A bacterial protein of the 2'-5' RNA ligase family, possibly shown here as just one domain, presents a binder with a surface crowded with positive charge. Arginines 11, 35, 86, 136, 167 and 170 line the target site, with histidines 10 and 85 among them. Such a surface calls for acids, but each arginine also has a long, flat side chain that aromatic rings can cover. The problem is to satisfy the charge without leaving polar groups stranded.

Target: MDTSTGTKTHRAALAVLPPEPLWAPIQAFRRRHDRQHHRWPPHVNLLYPFLTPAAWTQAQARILAVCSRQAPFELTLDGPRWFEHRPHHYTLWLAPEPAEALVALHRALREAVPQCDDLDRLPGGYTPHLSVGQARGRRALARLLEELRRTWTPASFRVEAVHYLTRGPRGTPEDVFRVRARLRLGGGNG

The starting binder, a 65-residue minibinder, already tries both approaches. Its Asp41 forms salt bridges with target Arg11, Arg167 and Arg170, and its Tyr7 and Phe44 pack against target Arg170.

Starting binder: MTDDELYELVKNDPEVRSLFRSLVDEDAEEGYPGKDIDDADSAFSYLIDQRGYTLEDIEYKKRKR

Folding the sequences together gives this model.
């Protein structure tokens, strides 16, 4: 059991997942290059860390209301792009484009869950991304970029829901993020 | 050393826990997230998974303390 005393945890996330037909090529790359491949499905985080299950239960209606007001929208996973988190330490990612609907949805969710502001406070602010690998050093980064450019065909999908994900404690068999709830976008007026 | 082995050190070694706490505090003073991180899993997830600290970075920082 996580002993955190707060209402948010790195064992929870609110995210958009591409539909399962798109997973195979993403997971093939991630198996080779992403340390987190078995812990996370392919995902674009909206809020992370996110609410503990108890806090989620208390906030669920507010979050559903935000999702109901967002019309479903199209994304294309393109790229490659990368972050340099620390000198010579890179994360390679697919860019969900256009980003504007994700940014707007993130902002609306942040208003409903103001304590989950971590992604806004990282360098560059909230930048939607689907991580596919890590590299140490510019030479390794260049090789991963070349491989991804050669092997990735931009893929599109309609975002129709956001997903609440949780994992168990690090180092246990339950240390895998799994979808616990799906909140549909654009459910009528609401 | 794997990420899982390092995490066990964070859980079990007060000196390593103290170092992780100080690294999160340094980031927080510069405006990054930090004040809400008060457990080992979250500190590890933040430093290793989000900020990209490596075992080498952590060992270097440990030596400077």
């Amino acid at each position: 059991m996580d002993t955190s005393t707060g209402t948010k945890t790195h064992r929870a996330a609110l995210a958009v997942l591409p539909p399962e037909p798109l997973w195979a090529p993403i997971q093939a790359f991630r198996r080779r290059h992403d340390r987190q491949h078995h812990r996370w499905p392919p995902h674009v985080n909206l809020l992370y860390p996110f609410l503990t299950p108890a806090a989620w239960t208390q906030a669920q209606a507010r979050i559903l209301a935000v999702c109901s007001r967002q019309a479903p929208f199209e994304l294309t996973l393109d790229g490659p792009r990368w972050f340099e988190h620390r000198p010579h330490h890179y994360t390679l990612w697919l860019a969900p484009e256009p980003a504007e609907a994700l940014v707007a949805l993130h902002r609306a969710l942040r208003e409903a869950v103001p304590q989950c502001d971590d992604l806004d406070r990282l360098p560059g602010g909230y930048t939607p991304h689907l991580s596919v690998g890590q590299a140490r050093g510019r030479r390794a980064l260049a090789r991963l970029l070349e491989e991804l450019r050669r092997t990735w065909t931009p893929a599109s999908f309609r975002v129709e829901a956001v997903h609440y994900l949780t994992r168990g404690p690090r180092g246990t068999p339950e240390d895998v993020f799994r979808v616990r709830a799906r909140l549909r976008l654009g459910g009528g007026n609401g | 050393m794997t990420d899982d082995e390092l995490y066990e050190l964070v859980k079990n070694d007060p000196e390593v826990r103290s170092l992780f706490r100080s690294l999160v505090d340094e980031d927080a003073e510069e405006g990054y997230p930090g004040k809400d991180i008060d457990d080992a899993d979250s500190a590890f997830s933040y430093l290793i998974d989000q900020r990209g600290y490596t075992l080498e970075d952590i060992e270097y920082k440990k030596r400077k303390r």

Everything below, structures and outcomes alike, is computed: these are a model's predictions of binding, not measurements. Each mutant is compared with the parent, the best design so far.

## Mutant 1: positions 45, 49 and 51

This mutant has threonine in place of Ser45, glutamate in place of Asp49 and phenylalanine in place of Arg51, all on the binder's third helix. In the parent, Ser45 packs on target His10 and hydrogen-bonds to target Arg167 and Arg170. Asp49 hydrogen-bonds to target Gln36 and forms a salt bridge with Arg170, while Arg51 hydrogen-bonds to the backbone of target His85. Together the mutations are predicted to be strongly deleterious, and the parent stays. The model finds no pose it trusts, so no new contacts can be read. One plausible factor is that phenylalanine cannot replace arginine's hydrogen bond.

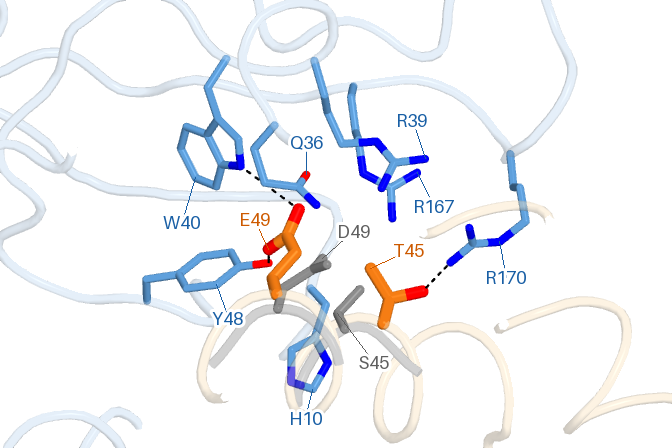
Threonine in place of binder Ser45 and glutamate in place of Asp49 (old side chains gray, new ones orange), with target His10, Gln36, Arg39, Trp40, Tyr48, Arg167 and Arg170 in blue. Throughout, dashed lines are the polar contacts of just the one model drawn; the text goes by what most predictions agree on, which may be fewer bonds.

## Mutant 2: position 35

Here tyrosine takes the place of Lys35, in a binder loop. The lysine makes no steady contact with the target. On its own, the mutation is predicted to be strongly deleterious, so the parent is unchanged. The predicted complex is too uncertain to show what the tyrosine does, and the lysine's lack of contacts leaves the result unexplained.

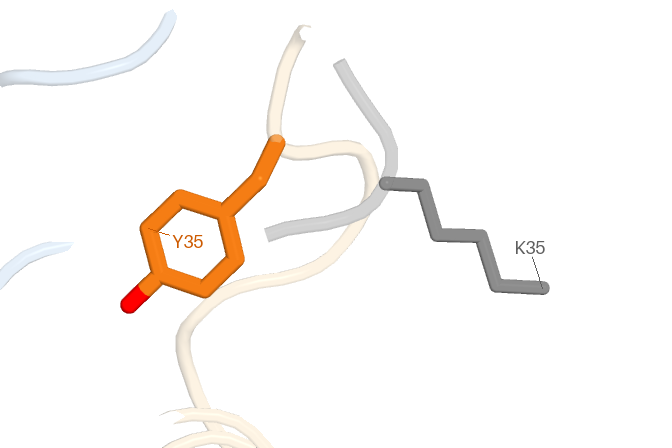
Tyrosine in place of binder Lys35, laid onto the parent's pose, with no target residue close enough to be drawn.

## Mutant 3: positions 7, 41 and 51

Phenylalanine replaces Tyr7 on the first helix, glutamate replaces Asp41 and phenylalanine replaces Arg51. Tyr7 packs on target Arg170. Asp41 bridges three target arginines and also hydrogen-bonds to the backbone of Arg170; Arg51 holds the backbone of target His85. The set is predicted to be strongly deleterious, and the parent remains. Again no reliable pose emerges. Glutamate keeps the charge of Asp41 but is longer, which may not suit so many shared contacts, though the three mutations cannot be separated.

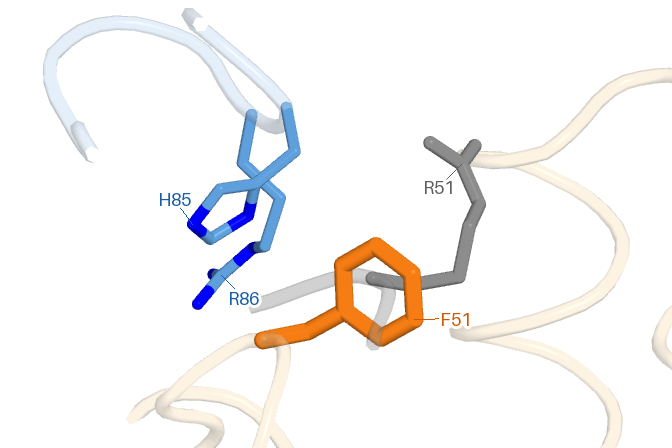
Phenylalanine in place of binder Arg51, with target His85 and Arg86.

## Mutant 4: positions 4, 49 and 53

The mutations are serine in place of Asp4, arginine in place of Asp49 and tryptophan in place of Tyr53. Asp4 only grazes target Arg39, Asp49 pairs with target Arg170 and Gln36, and Tyr53, in a loop, packs on and hydrogen-bonds to target Arg86. The combination is predicted to be strongly deleterious and is dropped. The model offers no dependable interface for it. Arginine at 49 puts positive charge where the target is already positive, a likely source of repulsion.

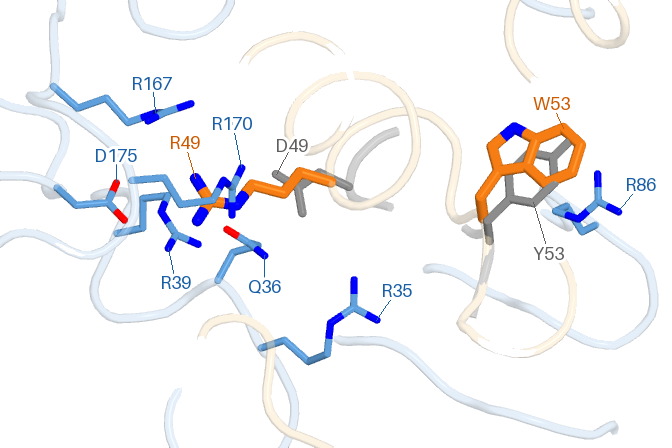
Tryptophan in place of binder Tyr53 and arginine in place of Asp49, laid onto the parent's pose, with target Arg35, Gln36, Arg39, Arg86, Arg167, Arg170 and Asp175.

## Mutant 5: positions 42, 45 and 52

Aspartate stands in for Ser42, tyrosine for Ser45 and glutamate for Gly52. Ser42 packs on and hydrogen-bonds to target His10, Ser45 contacts His10, Arg167 and Arg170, and Gly52, in a loop, lightly touches target Arg86 and His89. This mutant is predicted to be deleterious, and the parent holds. Its pose is readable: Glu52 gains a salt bridge with target Arg35, and Tyr45 packs on His10 and both arginines. However, Ser45's hydrogen bonds are gone, and Asp41 loses its salt bridge with Arg170. The new contacts may not repay the lost polar ones.

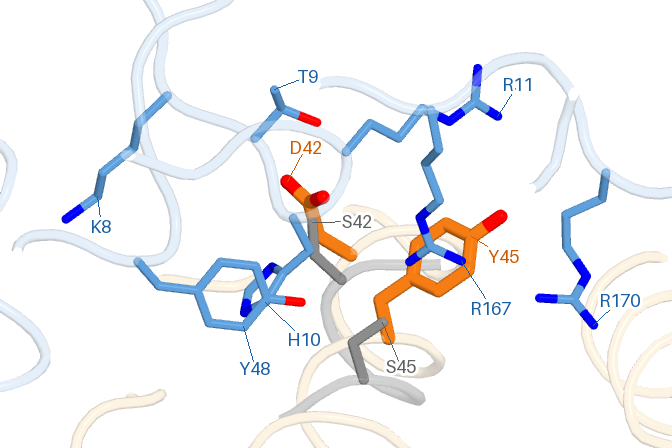
Tyrosine in place of binder Ser45 and aspartate in place of Ser42, with target Lys8, Thr9, His10, Arg11, Tyr48, Arg167 and Arg170.

## Mutant 6: position 28

Valine replaces Ala28 on the second helix, a residue with no steady target contact. The mutation is predicted to be beneficial, and this mutant becomes the parent. Val28 does not touch the target either, and Gln50 even loses its backbone hydrogen bond to target His85. The interface therefore does not explain the gain; the larger nonpolar side chain might help the binder's own packing.

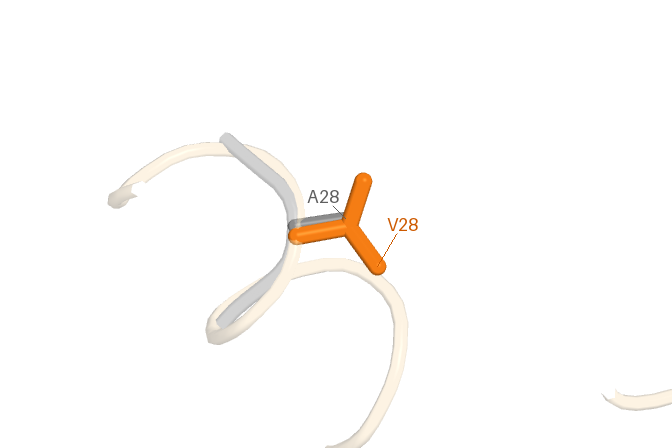
Valine in place of binder Ala28, with no target residue close enough to be drawn.

## Mutant 7: positions 49, 55 and 62

Glutamate replaces Asp49, valine replaces Leu55 and leucine replaces Lys62. Asp49 packs on and hydrogen-bonds to target Gln36 and bridges Arg170; the other two, on the fourth helix, touch nothing on the target. Together the mutations are predicted to be beneficial, and all three carry forward in the new parent. Glu49 keeps its packing on Gln36 and now bridges both Arg39 and Arg170, while Asp57 gains a salt bridge with target Arg136. The longer acid may reach a second arginine, but its share of the gain is not isolated.

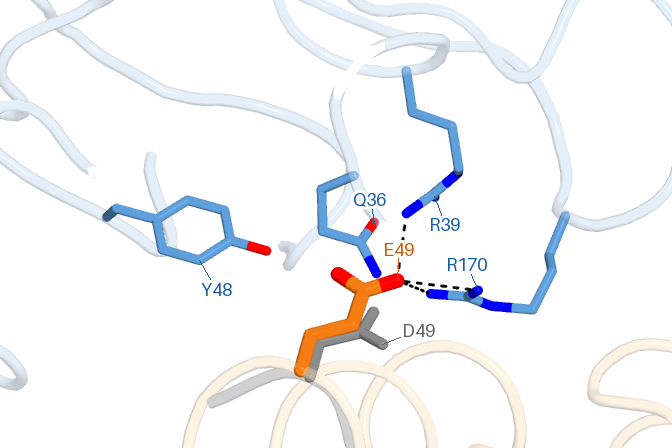
Glutamate in place of binder Asp49, with target Gln36, Arg39, Tyr48 and Arg170.

## Mutant 8: positions 7, 45 and 50

This one combines phenylalanine in place of Tyr7, threonine in place of Ser45 and lysine in place of Gln50. Tyr7 covers target Arg170, Ser45 contacts His10, Arg167 and Arg170, and Gln50 hydrogen-bonds to His10 and packs on target Tyr48. The trio is predicted to be strongly deleterious, leaving the parent in place. With no settled pose, the cause stays open, though lysine adds positive charge near an already positive surface.

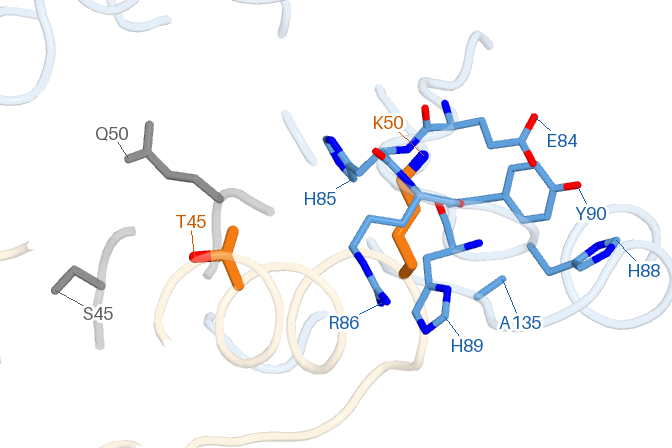
Threonine in place of binder Ser45 and lysine in place of Gln50, laid onto the parent's pose, with target Glu84, His85, Arg86, His88, His89, Tyr90 and Ala135.

## Mutant 9: positions 46, 49 and 53

Glutamate goes in for Tyr46, asparagine for Glu49 and phenylalanine for Tyr53. Tyr46 brushes target His10, Glu49 bridges target Arg39 and Arg170, and Tyr53 packs on Arg86. The prediction is strongly deleterious, and the parent survives. The model cannot place this mutant with confidence. Asparagine has no charge to pair with the two arginines, which may contribute.

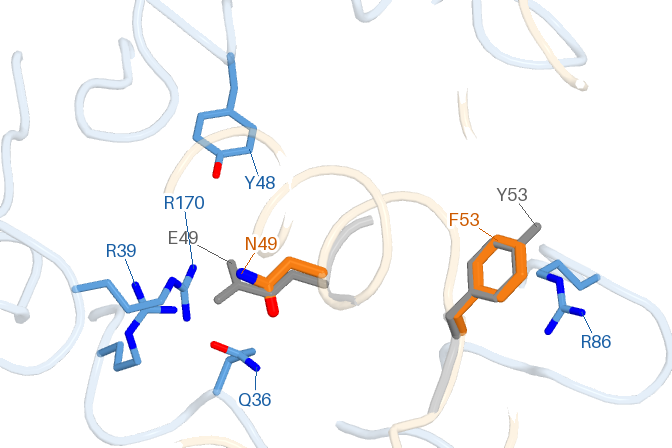
Asparagine in place of binder Glu49 and phenylalanine in place of Tyr53, laid onto the parent's pose, with target Gln36, Arg39, Tyr48, Arg86 and Arg170.

## Mutant 10: position 52

Serine replaces Gly52, which just touches target Arg86 and His89. This single mutation is predicted to be strongly deleterious and is not kept. Ser52 actually gains contacts, packing on target His85 and His89, with a backbone hydrogen bond to Arg86. Elsewhere, Ile37 loses its packing on His10, and Asp41 its hydrogen bond to the backbone of Arg170. Perhaps this loop tolerates no side chain here without disturbing its neighbors.

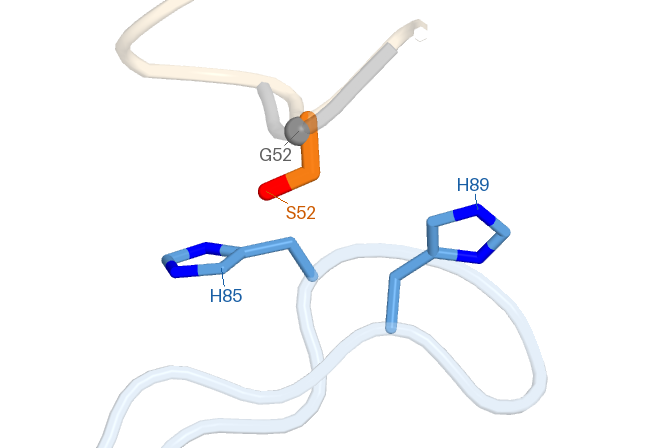
Serine in place of binder Gly52, with target His85 and His89.

## Mutant 11: positions 54, 56 and 57

Leucine replaces Thr54, isoleucine replaces Glu56 and serine replaces Asp57. Thr54 makes slight contact with target His89 and Arg136. Glu56 bridges Arg136, and Asp57 bridges Arg86 and Arg136 while hydrogen-bonding to His89. The result is predicted to be strongly deleterious, so the parent stands. No credible pose is returned. Two acids facing arginines are removed at once, a probable loss of charge pairing.

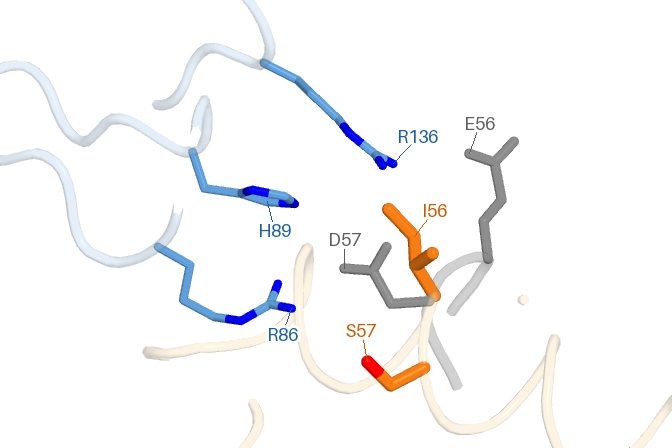
Serine in place of binder Asp57 and isoleucine in place of Glu56, laid onto the parent's pose, with target Arg86, His89 and Arg136.

## Mutant 12: position 46

Leucine takes the place of Tyr46, whose contact with target His10 is marginal. Alone, it is predicted to be strongly deleterious, and the parent is retained. Leu46 packs on His10 more firmly than the tyrosine did, but Pro33 loses target Arg121, Ile37 loses His10 and Gln50 loses Tyr48. The local contact does not explain the result; the losses around it may.

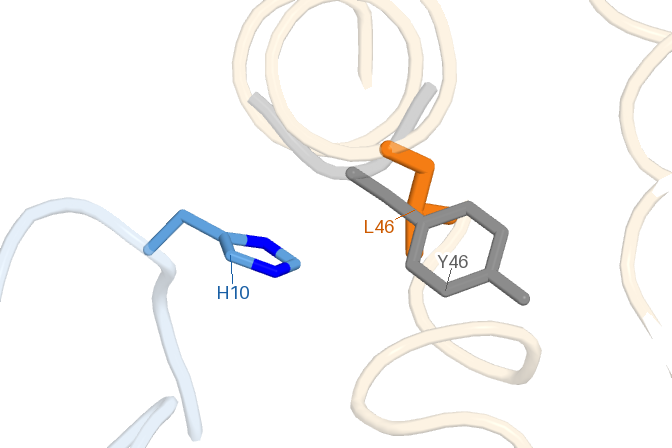
Leucine in place of binder Tyr46, with target His10.

## Mutant 13: positions 44, 45 and 49

Leucine replaces Phe44, threonine replaces Ser45 and aspartate replaces Glu49. Phe44 packs on target Arg170, Ser45 contacts His10, Arg167 and Arg170, and Glu49 bridges Arg39 and Arg170. The combination is predicted to be strongly deleterious and goes no further. Surprisingly, all three new residues keep their predecessors' contacts, and Asp49 adds a hydrogen bond to Gln36. The visible losses lie elsewhere: Asp57 gives up target Arg86 and His89. Leucine also lacks the aromatic ring that covers Arg170, a possible weakness.

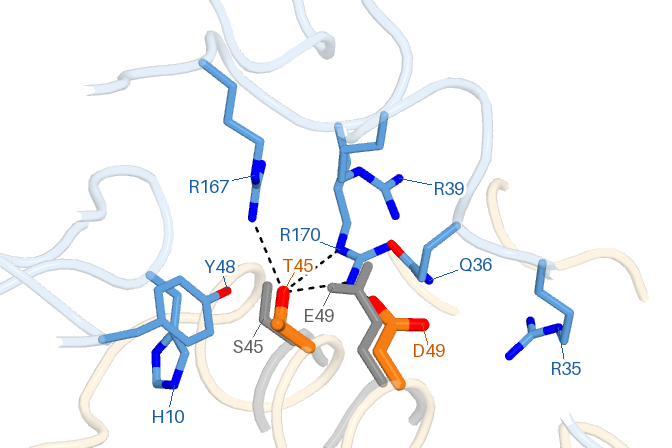
Aspartate in place of binder Glu49 and threonine in place of Ser45, with target His10, Arg35, Gln36, Arg39, Tyr48, Arg167 and Arg170.

## Mutant 14: positions 36, 42 and 44

The changes are asparagine in place of Asp36, threonine in place of Ser42 and tryptophan in place of Phe44. Asp36 bridges target Lys8, Ser42 packs on His10 and Phe44 packs on Arg170. They are predicted to be strongly deleterious together, and the parent stays. The binder shifts on the target: Asn36 loses Lys8, Thr42 scarcely meets His10, and Asp41 loses its bridge to Arg170, although Trp44 still packs there. Weaker charge pairing is a reasonable suspect.

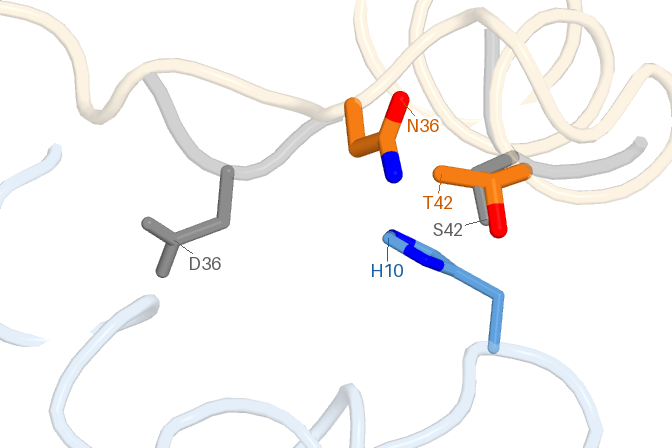
Asparagine in place of binder Asp36 and threonine in place of Ser42, with the old binder laid onto the new pose and target His10 shown.

## Mutant 15: positions 46, 49 and 52

Asparagine replaces Tyr46, lysine replaces Glu49 and valine replaces Gly52. Tyr46 and Gly52 make only light contacts, with target His10 and with Arg86 and His89 respectively, while Glu49 bridges Arg39 and Arg170. The mutant is predicted to be strongly deleterious and is set aside. Its interface cannot be read with confidence. Lysine at 49 swaps attraction for likely repulsion.

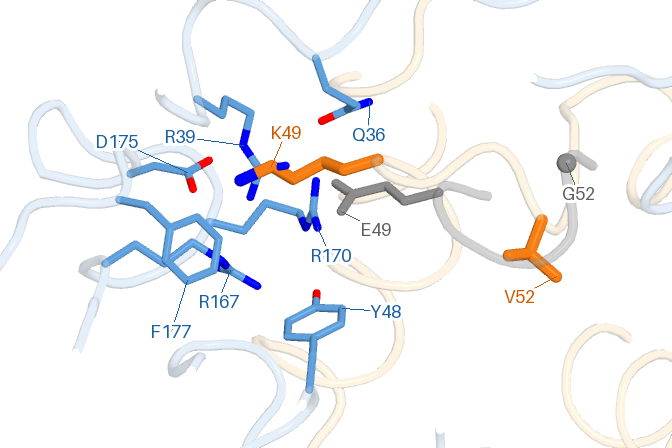
Lysine in place of binder Glu49 and valine in place of Gly52, laid onto the parent's pose, with target Gln36, Arg39, Tyr48, Arg167, Arg170, Asp175 and Phe177.

## Mutant 16: positions 3, 10 and 35

Glutamate replaces Asp3, leucine replaces Val10 and tyrosine replaces Lys35. None of the old residues has a steady target contact in the parent. Together they are predicted to be beneficial, and all three are carried forward. Tyr35 packs on target His10 and hydrogen-bonds to Asp118, Glu3 comes lightly near Gln36, Arg39 and Arg170, and Leu10 touches nothing. Asp36 loses its bridge to Lys8. Tyrosine's ring and hydroxyl suit this mixed spot, yet the same mutation failed alone in the starting design, so its benefit seems to depend on context.

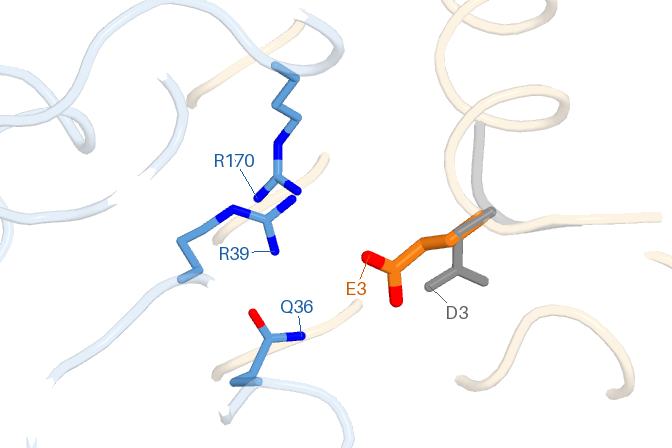
Glutamate in place of binder Asp3, with target Gln36, Arg39 and Arg170.

## What this target wants from a binder

This last mutant is the best design overall, predicted to be strongly beneficial relative to the start.

Best binder: MTEDELYELLKNDPEVRSLFRSLVDEDVEEGYPGYDIDDADSAFSYLIEQRGYTVEDIEYKLRKR

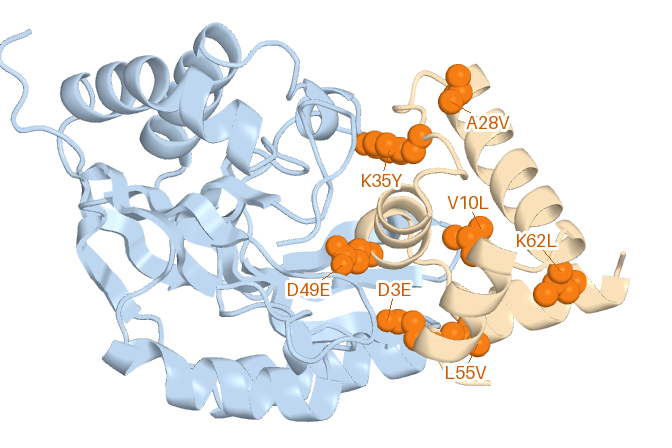
The whole final complex, target pale blue and binder pale orange, with side chains that differ from the start as orange spheres.

The predictions favor acids facing the target's arginines. Asp41 bridges Arg11, Arg167 and Arg170, Asp57 bridges Arg86 and Arg136, and position 49 appears to want an acid. Glutamate is the one carried forward there, though always tested in company. Basic or neutral replacements at 49 appear only in failing combinations.

Aromatic residues at 7, 44 and 53 cover arginines, and Tyr35 adds contacts with His10 and Asp118 in the final context. Small, polar Ser42 and Ser45 suit the crowded stretch near His10, while Gln50 and Arg51 supply hydrogen bonds; their replacements were never tested alone.

The clearest cautions come from single mutations: keep Gly52 free of a side chain and keep Tyr46, even though both touch the target only lightly. Extra local contacts did not rescue either change. Finally, residues away from the interface deserve attention, since valine at 28 is predicted to help without touching the target at all.